The target is an OmpH family outer membrane protein from Pseudomonadota.

Target sequence: MKNILLAAITLLLGFSSVNAYSDDEAVISIAVVNVTYLLKNAPEAELASQFLKDRFSPREKTLAEEQDKIKKLEEALDANKASWDAEEVLLRTRELRALTRERTRALEDFREELRFARDSALDDVQKGVFQAIEEVRVERKIDIIIQEYVAASQRVDLTPFVLDYLQEKLDSETEQDTDNNKKGE

Starting nanobody, numbered sequentially along the chain: QVQLQESGGGLVQAGGSLRLSCAASGNIYVILAAGWYRQAPGKERELVAGIRYRGTTKYADSVKGRFTISRDNAKNTVYLQMNSLKPEDTAVYYCAVKVYPRGYTGPTEYYWGQGTQVTVSS

Computed backbone of the complex, before any changes:
């Protein structure tokens, strides 16, 4: 009775151990993505670019108009300084210098704000792209996704599917907002 | 590089049905998005229906419930089933696709069909 139980346990463990080490059934799946392409072409990147244009284009236009005003004041001063009395020339020169200082300060502020906004937008897009790559990896049961490679077969290129995922996510958010706003249909 | 062949247009009585097909061939790895647009005489081109690779669809309000867009990714073909047709649906219908080309990596490319006439008589 004691020896029969030991023999049965040994046989079960032996067969279980052999079956558990079937490594010839393991398949490692590898895919590739073009991260630079994704960063340029993600729908969030297009939205960020439009947001920056809308936010900063009016200020850029204002700065250009101020420069034209300064240029016109310089030309008027140069053309009329022999005709205007010394007090008029002095007042116009002070106005020109004040406008130039104000525009210089505004231009530096604009450049710094645009740089920070652009860097923040790129960081957000990058985070979204890498998150999407991971979601697609899990969905497609891929073990490794590579962004740096010498050559790859087209059939392992997941770039278009990451783009589709990103567009789906954006459209789901837009559709949800639209449904919330269309009460009474 | 990519060619679109549209078919299925024609003349139909009001209340009838048509099925448009758009077969894409050439340098295609994936059709990321496809759609049908229409342009009536004297009007601007408008989106009728769109479909993405994952199957999500979008419709113009004027065709919701009557038109169905679908795709066959194995055949690179997009379909528009048009039911309960009205005279105001009369237009030239254009297939459009957003393509990710074959190769290492390329920009997405947009292609338009030549158009197929749909005429709905009263």

All structures and binding outcomes described here are computed predictions, and none has been measured.

Do the replacements V30I and T105P, made together, make this binder stickier to the target? No, it is predicted to be about equally sticky. In the binder's CDR1, isoleucine rests against the target's P160 and F161 just as valine does, so its extra carbon finds no new partner. In CDR3, P105 meets the target's Y37, whereas threonine has no steady contact. Meanwhile, CDR2 gives up the salt bridge from R52 to the target's E168, along with Y53's packing and R54's backbone hydrogen bond at the target's D164. Gains and losses may cancel, though the separate effects of the replacements are unknown. The starting design remains the running best.

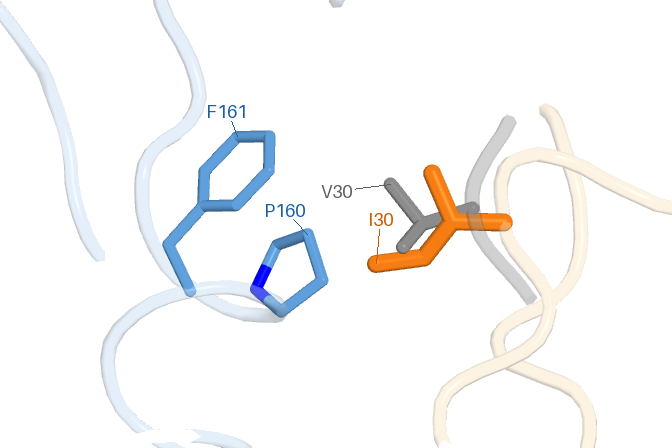
V30I beside the target's P160 and F161, with the old side chain in gray, the new one in orange and target residues in blue. Only one of the repeated predictions is pictured each time, with dashes for its possible hydrogen bonds; the discussion ignores those that don't recur across predictions.

How would you describe the impact of Y53Q on binding? Positive, the prediction says. This CDR2 position lies against the target's F161 and D164 with either side chain, so its own contacts do not explain the gain. The pose shifts, however: the binder's R54 takes over the salt bridge to the target's E168 from R52, which also stops packing against the target's D171. Perhaps the slimmer glutamine lets the loop settle more comfortably along the helix. This design becomes the running best.

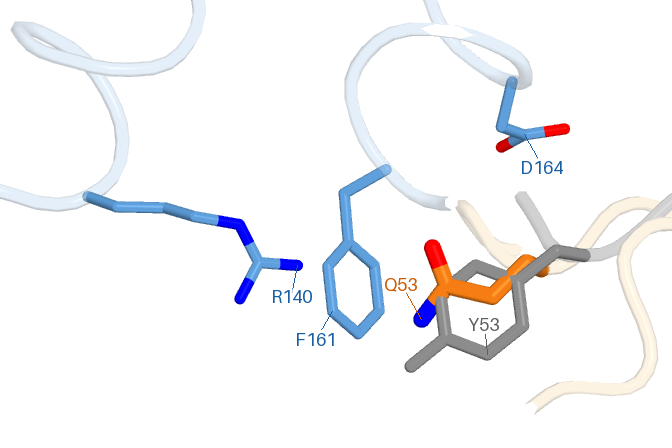
Y53Q with the target's R140, F161 and D164.

Does R54H compromise binding relative to the running best? Yes, in the prediction it compromises it severely. The arginine in CDR2 forms salt bridges with the target's E139 and E168, lies along D164, Y165 and E168, and hydrogen bonds to D164 through its backbone. With histidine, no reliable binding arrangement emerges. Histidine is shorter and mostly uncharged at neutral pH, so it probably cannot span these acidic residues. R54 stays.

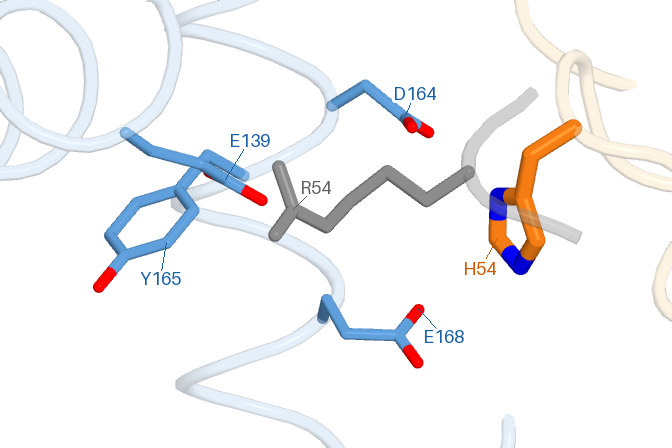
R54H with the target's E139, D164, Y165 and E168.

Plainly put, does R54Q help or harm binding? It is predicted to harm it, and badly. Glutamine is flexible and can donate hydrogen bonds, but it has neither arginine's reach nor its charge to offer the target's E139 and E168. Again the binder has no convincing placement, which suggests that polarity alone is a poor substitute here. The running best is unchanged.

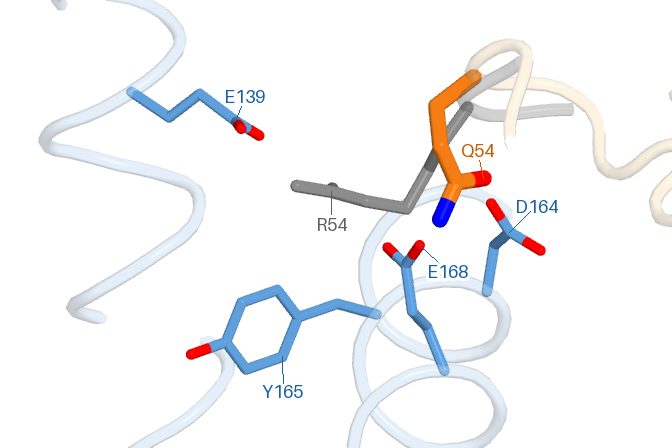
R54Q, laid onto the earlier design's pose, with the target's E139, D164, Y165 and E168.

Does the variant with R52Y and G106D weaken or strengthen the binder's association with the target? It strengthens the predicted association. In CDR2, tyrosine keeps arginine's packing against the target's E168, adds packing against D171, and exchanges the salt bridge to D171 for a hydrogen bond. In CDR3, glycine's backbone hydrogen bond to the target's Y37 disappears, and the aspartate has no steady partner.

The pose also shifts. The backbone hydrogen bond to the target's D164 passes from the binder's R54 to Q53, R54 stops packing there, and the binder's T56 settles against E168. Tyrosine's ring and hydroxyl look well suited to this site, but neither replacement is tested alone, so the credit cannot be assigned. Both enter the running best.

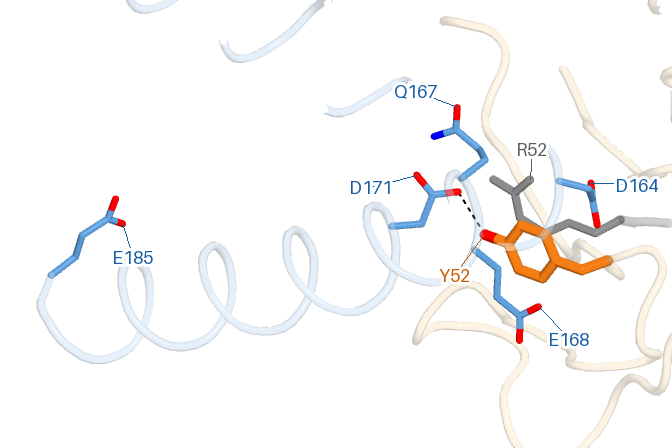
R52Y with the target's D164, Q167, E168, D171 and E185.

Does Y52M reduce the binder's affinity for the target? Yes, it sharply reduces the predicted affinity. Methionine offers a flexible, greasy chain in place of a ring that lies against the target's E168 and D171 and a hydroxyl that bonds to D171. No dependable pose is found. Hydrophobic bulk by itself seems insufficient on this acidic stretch of helix, and Y52 is kept.

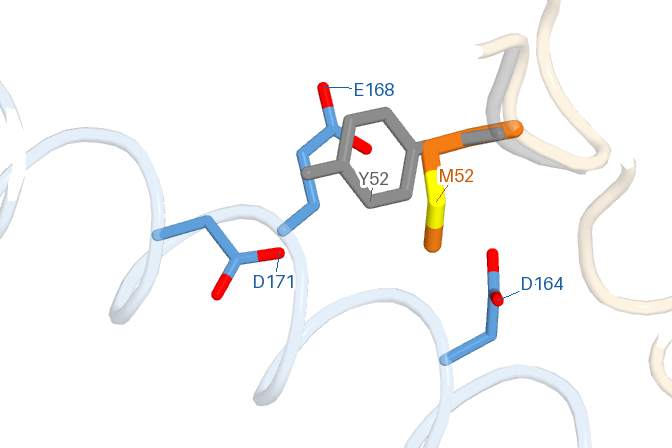
Y52M, laid onto the earlier design's pose, with the target's D164, E168 and D171.

Do Q53Y and R54T together make this binder stickier? No, it is modelled as less sticky. Back at position 53, tyrosine keeps the contacts with the target's F161 and D164 and adds P160, but loses the hydrogen bond that glutamine makes to the target's R140 in the running best. Threonine at 54 touches F161, hydrogen bonds to E168 and bonds through its backbone to D164, while arginine's salt bridges and its packing on the target's Y165 are gone.

As the pose shifts, the binder's Y29, Y52 and Y100 gain contacts, and its V30 and Y104 lose some. The missing salt bridges are a plausible cause of the decline, although the tyrosine may contribute. A defined pose does survive here without arginine at 54. Neither replacement is carried forward.

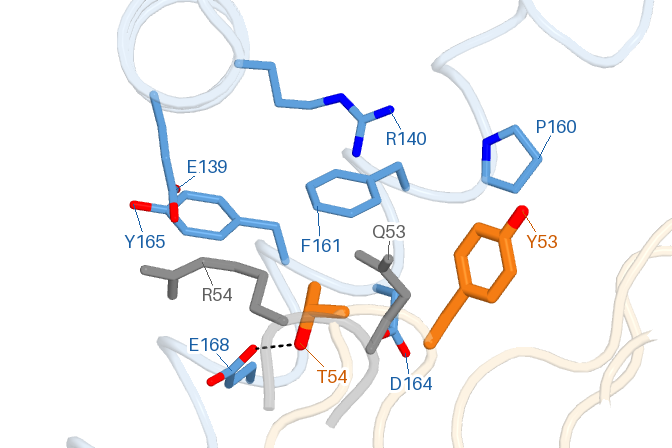
Q53Y and R54T with the target's E139, R140, P160, F161, D164, Y165 and E168.

What is the impact of Y52F on binding? Strongly negative, according to the prediction. Phenylalanine preserves the ring and removes only the hydroxyl, the group that hydrogen bonds to the target's D171, yet the complex no longer takes a trustworthy shape. So small a change points to that polar tip as an important anchor. The running best keeps its tyrosine.

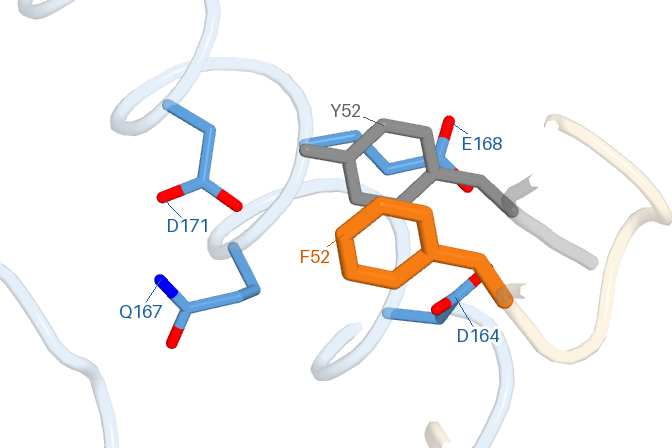
Y52F with the target's D164, Q167, E168 and D171.

Does Y52W compromise binding relative to the running best? Yes, predicted binding suffers greatly, and the binder's position becomes uncertain. Tryptophan has a hydrogen bond donor, but it sits on the side of a broader ring system. Tyrosine and the original arginine both carry donors at their far ends, and both reach the target's D171, so the placement of the donor probably matters. Y52 stays.

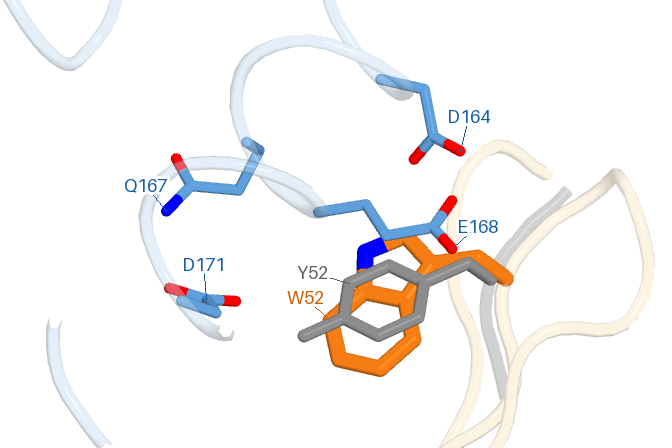
Y52W, laid onto the earlier design's pose, with the target's D164, Q167, E168 and D171.

In plain terms, does Y100Q help or harm binding? It helps, in the prediction. At this CDR3 position, tyrosine lies against the target's Q154 and P160, while glutamine lies against Y37 and P160. The pose moves, and the binder's Y29 gains hydrogen bonds to the target's Q154, through the backbone, and to D157. The binder's Y52 picks up packing on D164, although its V30 leaves F161. The smaller side chain may give the neighboring loops room to seat themselves better. This design is the new running best.

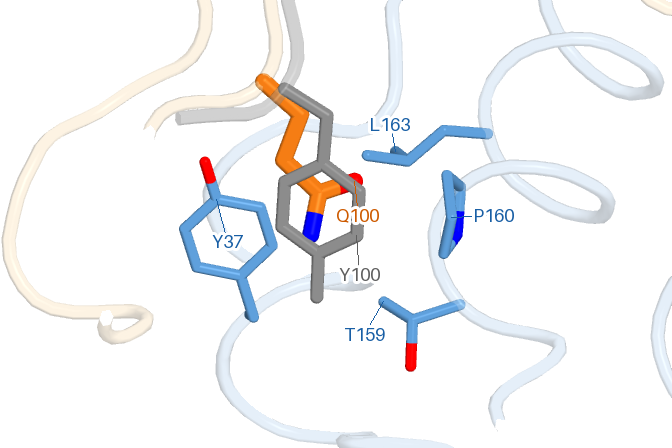
Y100Q, with the old binder laid onto the new pose, beside the target's Y37, T159, P160 and L163.

Does the R54N variant weaken or strengthen the association? It greatly weakens the predicted association. In the running best, arginine pairs with the target's E139 and E168 and lies against F161 and Y165. Asparagine is short and neutral, probably unable to supply either the charge pairing or the extended packing, and it yields no credible pose. R54 is retained.

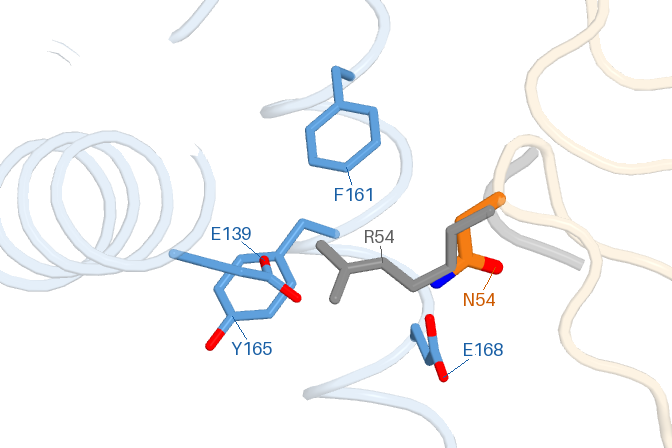
R54N, laid onto the earlier design's pose, with the target's E139, F161, Y165 and E168.

Does Q53L reduce the binder's affinity for the target? No, it raises the predicted affinity. Leucine keeps glutamine's packing on the target's F161 and D164 and its backbone hydrogen bond to D164, and it also reaches P160. Proline and phenylalanine present a nonpolar patch, which a compact hydrophobic side chain plausibly covers better than an amide or a bulky tyrosine.

Next door, the binder's R54 regains its packing and backbone hydrogen bond at D164. There are costs: the binder's A33 loses a backbone hydrogen bond to D164, and its Y52 and Q100 stop packing against D171 and P160, respectively. L53 joins the running best.

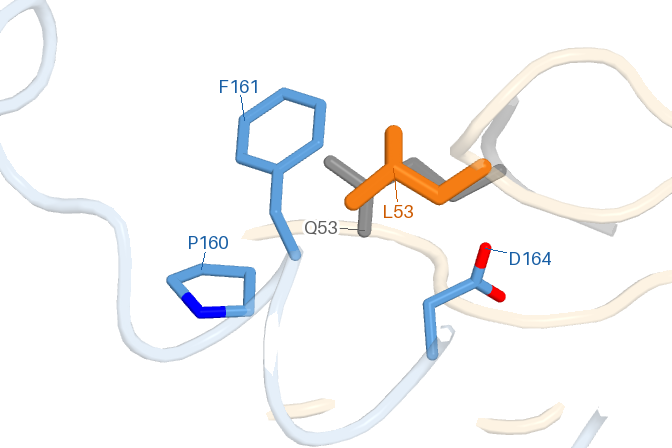
Q53L with the target's P160, F161 and D164.

Does L53K make this binder stickier to the target? No, it is predicted to be far less sticky, with no well-defined pose. The target's nearby D164 might seem to invite a positive charge, but leucine also covers P160 and F161, and the target's R140 is close. Burying a charge against that nonpolar patch, near another positive group, is probably costly. Leucine stays.

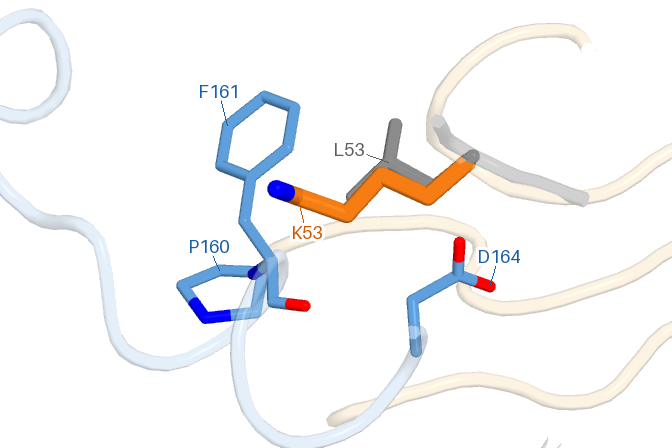
L53K, laid onto the earlier design's pose, with the target's P160, F161 and D164.

How would you describe the effect of R54F on binding? Heavily negative, as computed. A phenyl ring could in principle pack against the target's F161 and Y165, as arginine does, but it has nothing to offer E139 and E168. The binder finds no secure placement, suggesting that aromatic packing cannot make up for the lost charge pairing. The running best keeps R54.

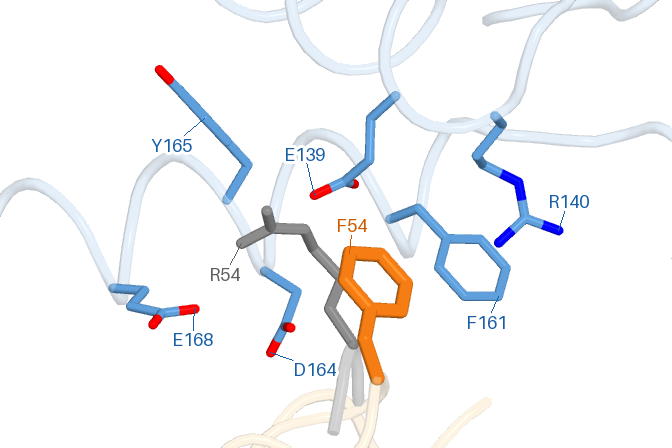
R54F with the target's E139, R140, F161, D164, Y165 and E168.

Does Y104W compromise binding relative to the running best? No, it roughly matches it in the prediction. In CDR3, both rings lie against the target's N34, Y37 and T159. Tryptophan loses tyrosine's hydrogen bonds to the target's D157 and T159, while the binder's Y52 regains packing on D171. Either those bonds add little, or the larger ring and the regained contact compensate. Y104 is kept.

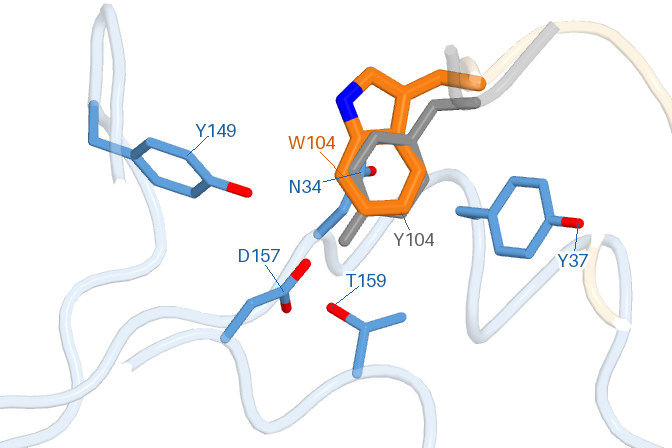
Y104W with the target's N34, Y37, Y149, D157 and T159.

The best design overall is therefore the one completed by Q53L. It differs from the start by R52Y, Y53L, Y100Q and G106D, and it is predicted to bind far better, with a confidently modelled interface.

Final sequence: QVQLQESGGGLVQAGGSLRLSCAASGNIYVILAAGWYRQAPGKERELVAGIYLRGTTKYADSVKGRFTISRDNAKNTVYLQMNSLKPEDTAVYYCAVKVQPRGYTDPTEYYWGQGTQVTVSS

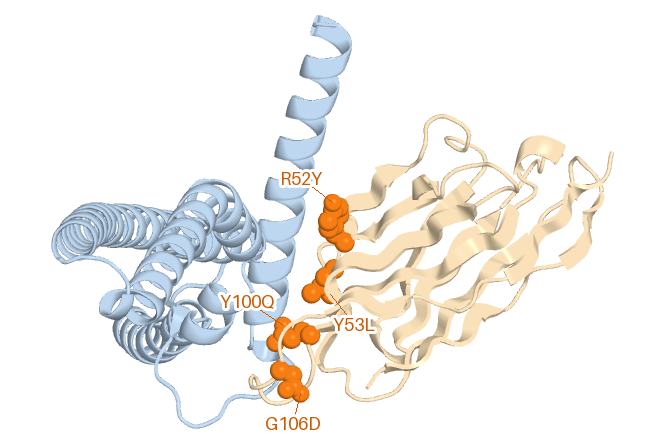
The whole final complex, with the target in pale blue, the binder in pale orange and the side chains that differ from the start as orange spheres.

What, then, does this target want from a binder? The predictions favor a CDR2 matched closely to the helical surface from the target's P160 to D171. They favor tyrosine at binder position 52, with its hydroxyl reaching D171; compact, nonpolar leucine at 53, over P160 and F161; and long, positive arginine at 54, pairing with E139 and E168.

Around that core, glutamine is preferred to tyrosine at binder position 100, and either tyrosine or tryptophan serves at 104. The binder's Y29, V30 and L32 gather around the target's P160, while D106 and T108 meet the target's Y37, though these contacts are not tested individually. The predictions argue against methionine, phenylalanine or tryptophan at 52, lysine at 53, and giving up arginine at 54, where every design with a substitute fares worse.